The target is a bacterial HypC/HybG/HupF family hydrogenase formation chaperone.

Target sequence: MCLAIPGKIISFEHLKDSPLMAKVSFGGIVKSVCMDWLPDSQVGDYVMVHVGYAISKVDEDEAEETLRLVKEMENQLNNDLNNN

Starting nanobody, numbered sequentially along the chain: QVQLVESGGGSVQAGGSLRLSCAASGNTAFILTAGWFRQGPGKEREGVASISTRNGRTYYTDSVKGRFTISQDNAKNTIYLQMNSLKPEDTAMYFCAGSLIVLRSLGHEEFYAYWGRGTQVTVSS

Here is the predicted structure of the unmutated complex.
Amino acid sequence: MCLAIPGKIISFEHLKDSPLMAKVSFGGIVKSVCMDWLPDSQVGDYVMVHVGYAISKVDEDEAEETLRLVKEMENQLNNDLNNN
Amino acid sequence: QVQLVESGGGSVQAGGSLRLSCAASGNTAFILTAGWFRQGPGKEREGVASISTRNGRTYYTDSVKGRFTISQDNAKNTIYLQMNSLKPEDTAMYFCAGSLIVLRSLGHEEFYAYWGRGTQVTVSS
Repeated sequence: MCLAIPGKIISFEHLKDSPLMAKVSFGGIVKSVCMDWLPDSQVGDYVMVHVGYAISKVDEDEAEETLRLVKEMENQLNNDLNNN
Repeated sequence: QVQLVESGGGSVQAGGSLRLSCAASGNTAFILTAGWFRQGPGKEREGVASISTRNGRTYYTDSVKGRFTISQDNAKNTIYLQMNSLKPEDTAMYFCAGSLIVLRSLGHEEFYAYWGRGTQVTVSS
């Protein structure tokens, strides 16, 4: 399953002899993501995820503006439904 | 589900002009960046131009600056590429693409979730 928005790395899972995994937040939903392709990633980095793998880092300013706009669109939809 | 359909390609003499259109359908409100990519013979696909759909800010690769203009018509859910002063090196398959991310540069194909099938542009000397 391909996620449509960037996810923020919130923690790494330190399991011996396992693929490098991280908890990644997508607008408040947290999923475990394989980080083997981006081993230099750090907590707070934004990544694009495809089929359970982080495939690329997203620039922080681009990711934050994306998430801000998505939230504004969601809030506007909620307001429109409530006013109708 | 978004579908992108390009049109306006064709053959033209050097120095001529073409206008490409990209009609978007489906759930298009979340496309935050739209762009044009091209792939010439024997070359990798490259970013040409992009537009931020919410504020209209545009980006161009150096080889097309001053000659190509990307624009949008939100009422028609359509993105355009006006190509003036065409050169043989502009010959390529041109693809429209859409991203759910705000992008402020070209060349990151992996960030574009939706792609058209492409339209051929051929510029003869």

All structures and outcomes here are computed predictions, and none was checked by experiment.

With the starting nanobody as the baseline, the first design changed Arg54 to Tyr, Ser105 to Leu and Glu110 to Tyr. Arg54 in CDR2 had grazed the target's Leu69 and Met73, while in CDR3 Ser105 had brushed its Glu62 and Glu110 had hydrogen-bonded to its Ser56. The design ranked worse and could not be placed reliably. Losing that hydrogen bond or adding bulk at the rim may have been responsible.

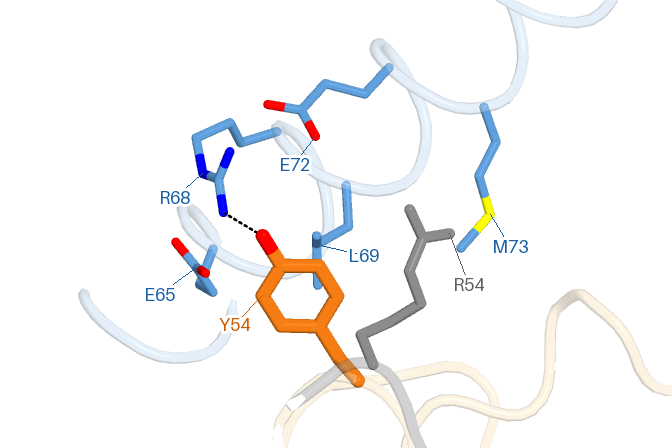
Arg54 to Tyr near the target's Leu69 and Met73, with the old side chain gray, the new one orange and target residues blue. Each close-up shows one of several predicted models, with close polar atoms joined by dashes; the text goes by what most predictions agree on, which may be fewer bonds.

Two CDR3 swaps came next, Ile101 to Thr and Phe111 to Trp. Ile101 had rested against the target's Pro6, Met48, Val58 and Thr66, and Phe111 against its Met48 and Ser56. Predicted affinity fell sharply, leaving no dependable model of the complex. Threonine is probably too small and polar for this largely hydrophobic patch, though tryptophan may also have crowded it.

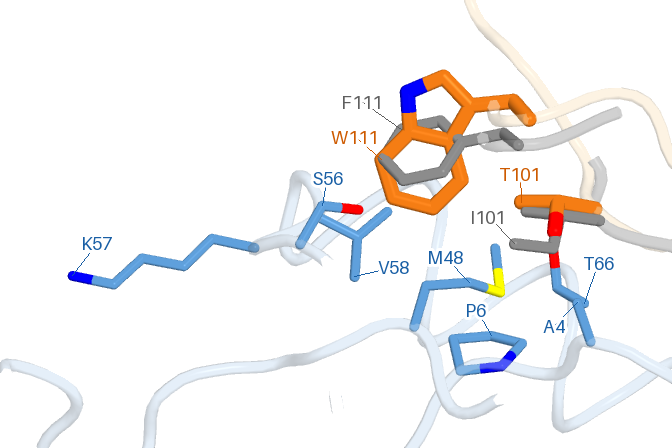
Ile101 to Thr and Phe111 to Trp, with the target's Pro6, Met48, Ser56 and Val58.

Ala29 to Gly and Phe30 to Leu in CDR1 were combined with Ile101 to Arg. Phe30 had lain against the target's Met73, which Ala29 only skimmed, and Ile101 had occupied the patch around its Met48. The design ranked far worse, with an uncertain placement. Burying a charge among nonpolar side chains is a likely cost, and removing the ring at 30 could be another.

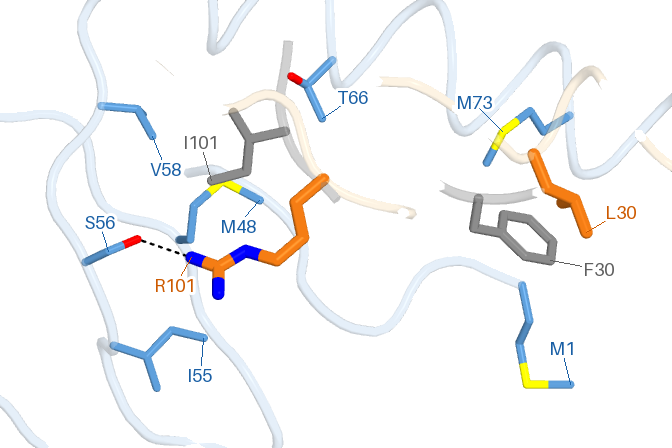
Ile101 to Arg and Phe30 to Leu, with the target's Met48, Val58 and Met73.

The next design changed Phe30 to Tyr, Leu32 to Phe and Arg54 to Gln. All faced a target helix: Phe30 at Met73, Leu32 at Thr66 and Leu69, and Arg54 loosely at Leu69 and Met73. It ranked better and became the baseline. Tyr30 kept the Met73 contact, Phe32 extended its reach to Val70 and Met73, and Gln54 settled against Leu69. The binder's Val102 also gained packing against Thr66. Fuller coverage of the helix's nonpolar face plausibly explains the gain.

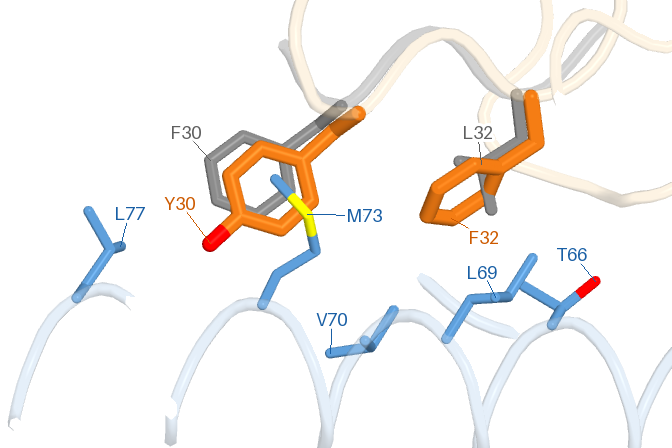
Leu32 to Phe and Phe30 to Tyr beside the target's Thr66, Leu69, Val70 and Met73.

In CDR3, Arg104 went to Lys and Gly107 to Asp. Arg104 had leaned on the target's Glu62 and made a backbone hydrogen bond to it, whereas Gly107 had no lasting contact. Predicted affinity rose, and both swaps were kept. Lys104 preserved the Glu62 interactions and added a salt bridge to the target's Glu65, while the binder's Phe111 picked up Val58. Asp107 stayed clear of the target, so the charge pairing is the likelier explanation.

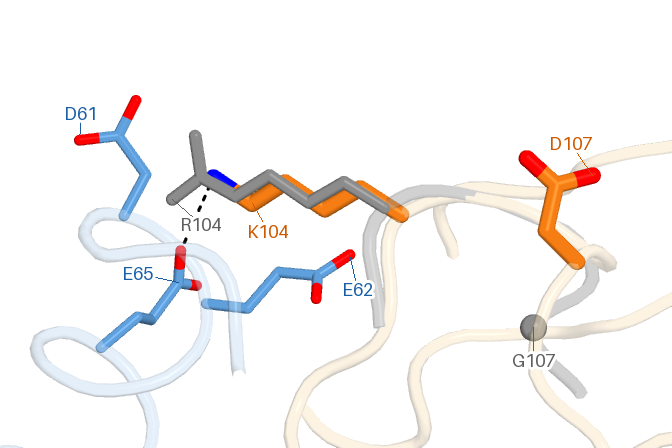
Arg104 to Lys and Gly107 to Asp, with the target's Asp61, Glu62 and Glu65.

Gln54 to Phe, Asn55 to His and Val102 to Gln were tried together. The CDR2 residues had lightly touched the target's Leu69 and Glu65, respectively. Val102 in CDR3 had sat against its Glu65 and Thr66, with a backbone hydrogen bond to the latter. The combination was expected to hurt badly and gave no trustworthy arrangement. A longer, polar side chain may not fit where valine lies so close to the helix.

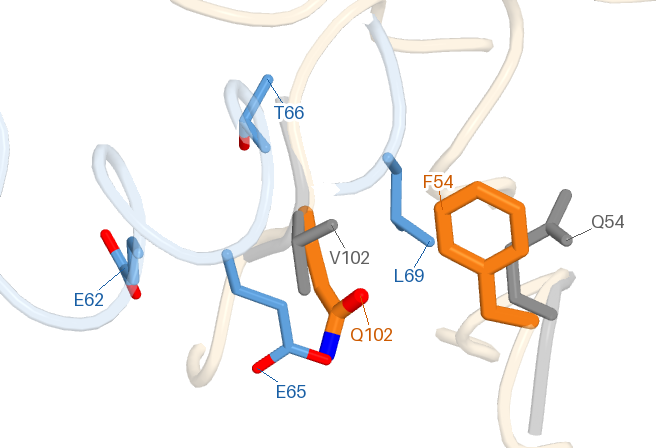
Val102 to Gln and Gln54 to Phe, overlaid on the baseline pose near the target's Glu65, Thr66 and Leu69.

Another design changed Ala29 to Leu and Ile101 to Met. Ala29 had been at the edge of the target's Met73, and Ile101 against its Pro6, Met48 and Val58. The ranking was about the same, so the baseline stood. Leu29 made fuller contact with Met73, and Met101 traded Pro6 for Thr66. Unlike threonine or arginine, methionine apparently preserves the nonpolar bulk this site needs.

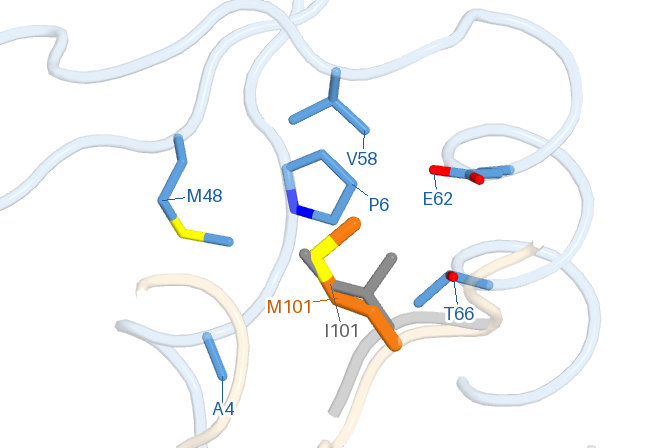
Ile101 to Met among the target's Pro6, Met48, Val58 and Thr66.

Tyr30 to Ser was paired with Val102 to Arg. Tyr30 had covered the target's Val70 and Met73, and Val102 had nestled against its Glu65 and Thr66. Predicted affinity dropped steeply, and the binder's position became unclear. Serine cannot replace a ring's surface, and arginine may be too large at 102 despite the acidic residues nearby.

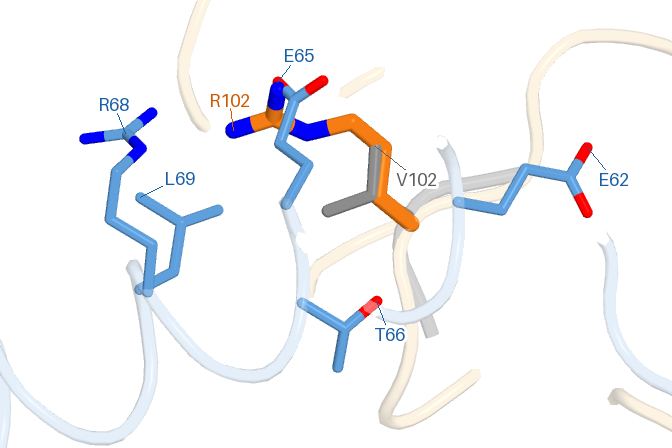
Val102 to Arg, overlaid on the baseline pose beside the target's Glu62, Glu65 and Thr66.

The swaps Phe32 to Trp, Glu110 to His and Phe111 to His followed. Phe32 had spanned the target's Thr66, Leu69, Val70 and Met73. Glu110 had hydrogen-bonded to its Ser56, and Phe111 had contacted its Met48, Ser56 and Val58. This design ranked worse. Trp32 lost Thr66, and His110 merely rested on Ser56. His111 kept Val58 and hydrogen-bonded to Ser56 and the Lys57 backbone, but left Met48. The new polar bonds seemingly did not make up for a poorer fit overall.

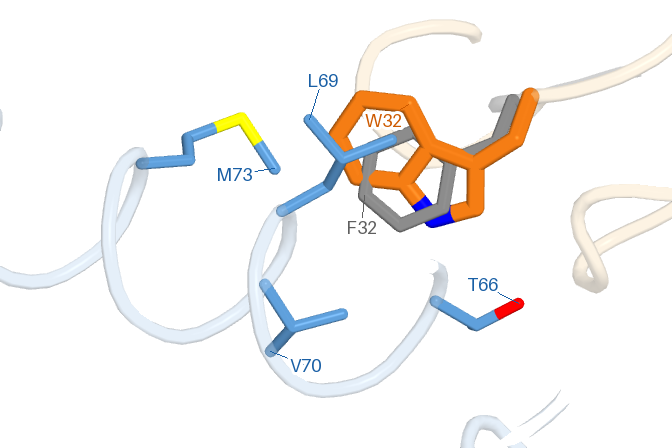
Phe32 to Trp against the target's Thr66, Leu69, Val70 and Met73.

Ala29 to Tyr, Tyr30 to Ala and Val102 to Thr were then combined. Ala29 had skimmed the target's Met73, Tyr30 had covered its Val70 and Met73, and Val102 had adjoined its Glu65 and Thr66. The result ranked far worse, with no reliable pose. A ring at 29 apparently could not stand in for one at 30, although threonine's hydroxyl at 102 may also have been costly.

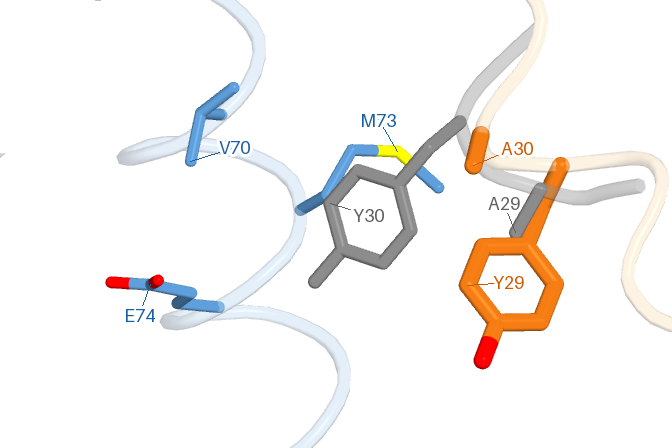
Ala29 to Tyr and Tyr30 to Ala, overlaid on the baseline pose near the target's Val70 and Met73.

Within CDR3, the next design changed Ile101 to Met, His108 to Arg and Phe111 to Leu. Ile101 had touched the target's Pro6, Met48 and Val58, His108 had grazed its Ser56, and Phe111 had met its Met48, Ser56 and Val58. The swaps were expected to help and entered the baseline. Met101 contacted Met48, Val58, Glu62 and Ala63, and Arg108 hydrogen-bonded to the Lys57 backbone. Leu111 retained only Val58, and the binder's Glu110 lost its bond to Ser56. Since Met101 had brought no gain earlier, the benefit may lie in arginine's reach or in the loop repacking as a whole.

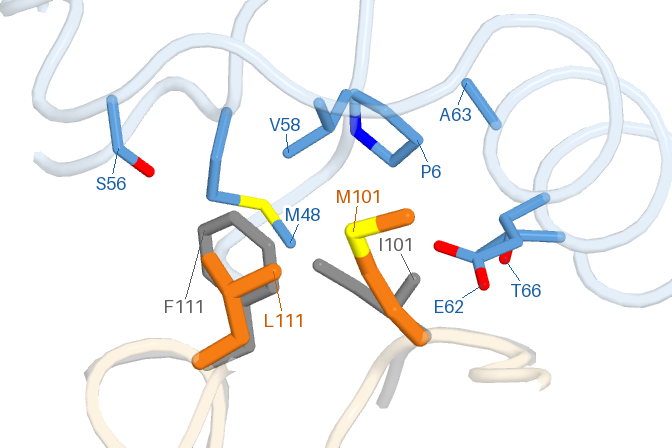
Ile101 to Met and Phe111 to Leu, with the target's Met48, Val58, Glu62 and Ala63.

Asn55 to Asp in CDR2 came with Glu110 to Asp in CDR3. Asn55 had been in marginal contact with the target's Glu65, and Glu110 no longer had a steady partner. Predicted affinity rose, making this the new baseline. Asp110 just reached the target's Ser56, while Asp55 put a negative charge near Glu65, which would ordinarily repel it. These contacts do not explain the gain.

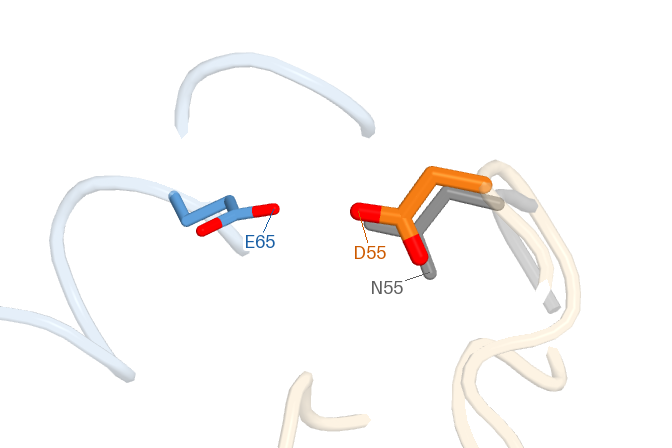
Asn55 to Asp next to the target's Glu65.

One design changed Phe32 to Leu, Lys104 to Asp and Leu111 to Phe. Phe32 had spanned the target's helix from Thr66 to Met73, and Leu111 had touched its Val58. Lys104, still engaging Glu62, had by now formed salt bridges with the target's Asp61 and Glu65. The design ranked far worse and could not be docked convincingly. The other swaps restored starting residues, so reversing the charge beside this acidic cluster is the leading suspect.

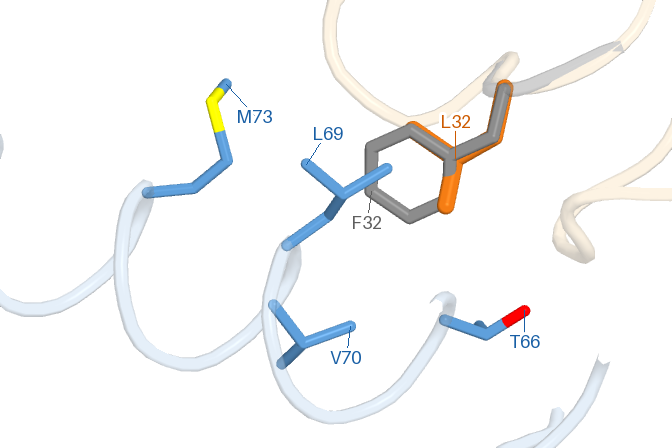
Phe32 to Leu, overlaid on the baseline pose at the target's Thr66, Leu69, Val70 and Met73.

Ala29 to Ile and Phe32 to Gly were joined by Leu100 to Ile in CDR3. Ala29 had brushed the target's Met73, Phe32 had covered its helix, and Leu100 had lain against its Leu3. A large fall in predicted affinity followed, with no settled pose. Glycine would strip away all the side-chain packing at 32, probably outweighing the milder swaps.

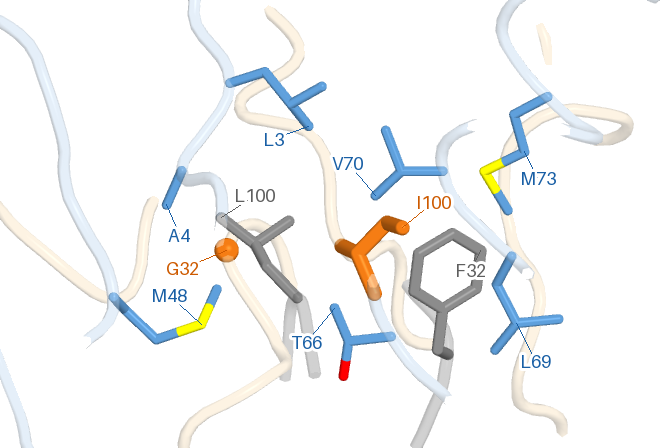
Leu100 to Ile and Phe32 to Gly, with the target's Leu3, Thr66, Leu69, Val70 and Met73.

Ala29 to Leu returned, this time with Ala113 to Val in CDR3. Ala29 had only grazed the target's Met73, and Ala113 had no regular contact. Predicted affinity was essentially unchanged, and neither swap was kept. Leu29 again rested on Met73, while Val113 stayed out of the interface. Extra packing at 29 seems to add little.

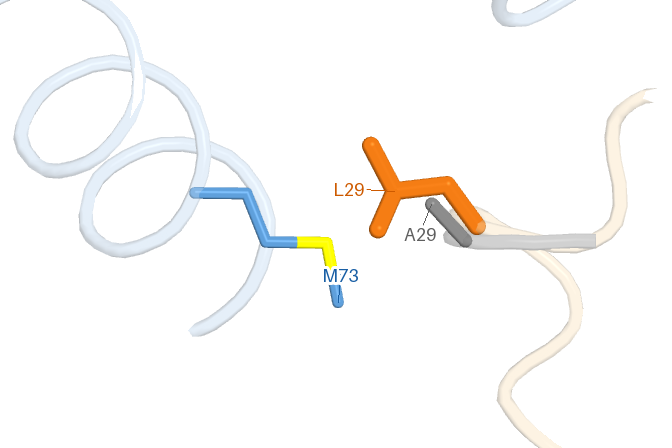
Ala29 to Leu beside the target's Met73.

The following design changed Tyr30 to Gly and Arg108 to Phe. Tyr30 had lain over the target's Val70 and Met73, and Arg108 had hydrogen-bonded to its Lys57 backbone. The pair was expected to hurt severely, and the modelled placement was unreliable. Both interactions were probably lost, since glycine offers no side chain and phenylalanine's ring has no hydrogen-bond donor.

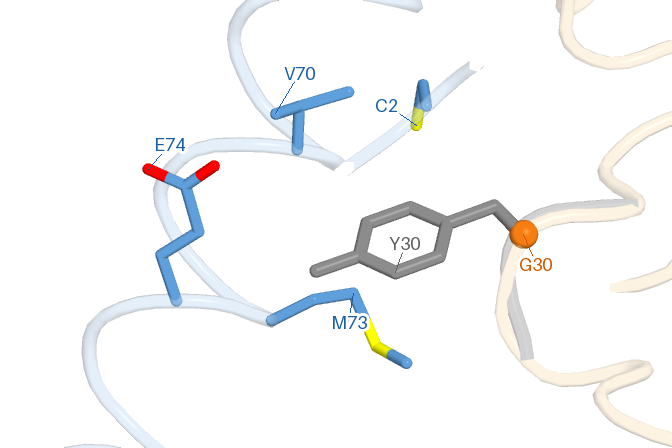
Tyr30 to Gly, overlaid on the baseline pose near the target's Val70 and Met73.

Val102 to Gly, Ser105 to Ala and Tyr114 to Glu altered CDR3. Val102 had touched the target's Glu65 and made a backbone hydrogen bond to its Thr66. Ser105 and Tyr114 had faint contacts with its Glu62 and Leu3, respectively. The design ranked far worse, leaving the pose in doubt. Glycine could still form the backbone bond, but may have removed needed packing and loosened the loop.

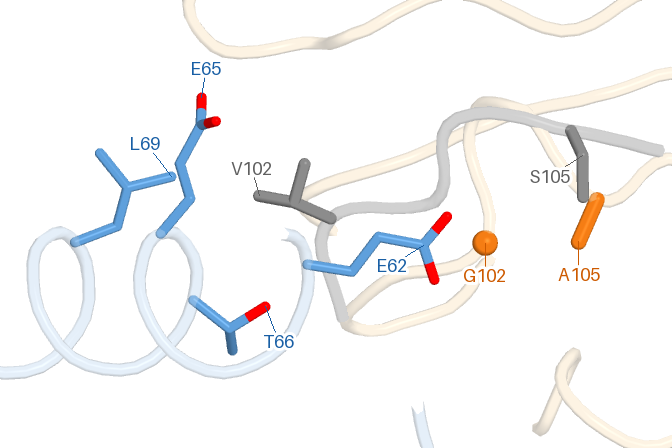
Val102 to Gly and Ser105 to Ala, overlaid on the baseline pose near the target's Glu62, Glu65 and Thr66.

Met101 to Ile was tried with Val102 to Pro. Met101 had reached the target's Met48, Val58, Glu62 and Ala63, and Val102 had held its Glu65 and Thr66. Predicted affinity fell heavily, and no credible complex emerged. Isoleucine had served in earlier baselines, which points to proline. Its ring constrains the loop and removes the backbone NH, potentially breaking the bond to Thr66.

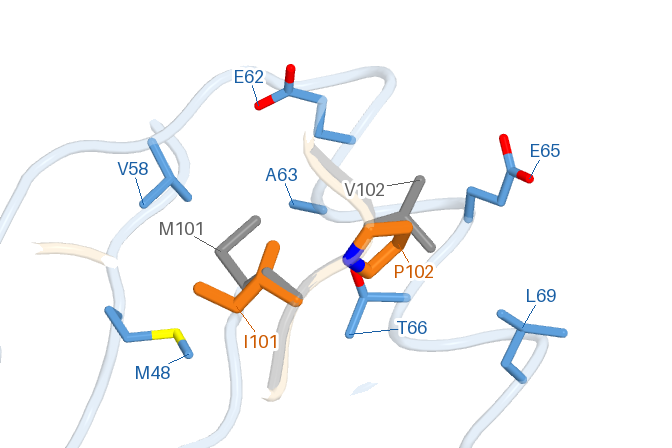
Met101 to Ile and Val102 to Pro, overlaid on the baseline pose with the target's Met48, Val58, Glu65 and Thr66.

Phe32 to Leu was also paired with Asp55 to Tyr. Phe32 had contacted the target's Thr66, Leu69, Val70 and Met73, and Asp55 had sat near its Glu65. The design ranked far worse and lacked a convincing pose, despite removing the like-charge pairing. Leucine probably covered less of the helix, but the starting nanobody had tolerated it, so tyrosine's bulk may have contributed.

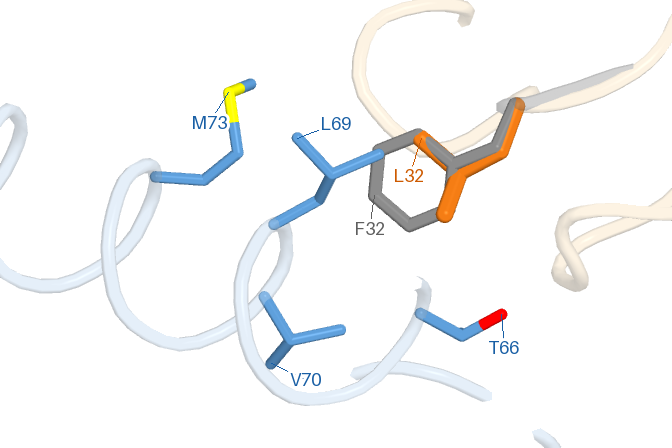
Phe32 to Leu, overlaid on the baseline pose against the target's Thr66, Leu69, Val70 and Met73.

The best design overall was the baseline that acquired Asp55 and Asp110. It ranked far better than the start and had a confidently predicted interface. It also carried Tyr30, Phe32, Gln54, Met101, Lys104, Asp107, Arg108 and Leu111.

Final sequence: QVQLVESGGGSVQAGGSLRLSCAASGNTAYIFTAGWFRQGPGKEREGVASISTQDGRTYYTDSVKGRFTISQDNAKNTIYLQMNSLKPEDTAMYFCAGSLMVLKSLDREDLYAYWGRGTQVTVSS

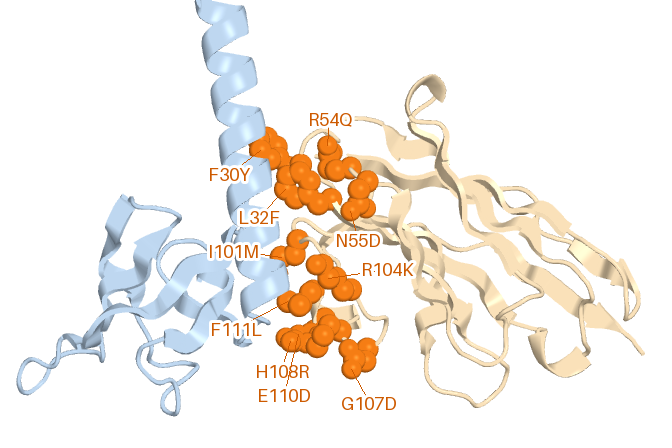
The whole final complex, with the target pale blue, the binder pale orange and side chains that differ from the start as orange spheres.

The predictions favor aromatic residues at binder positions 30 and 32, ideally Tyr and Phe, over the target's Thr66, Leu69, Val70 and Met73, with Gln54 alongside. In CDR3, they favor nonpolar side chains: Leu100 by the target's Leu3, Met or Ile at 101 by its Met48 and Val58, Leu111 by Val58, and a compact Val102 against the helix. Lys104 suits the target's acidic Asp61, Glu62 and Glu65, and Arg108 can reach its Lys57 backbone.

Because swaps always came in groups, the warnings are inferences. The predictions argue against losing the ring at 30, shrinking or enlarging Phe32, putting polar or charged residues at 101, replacing Val102, and placing an acid at 104.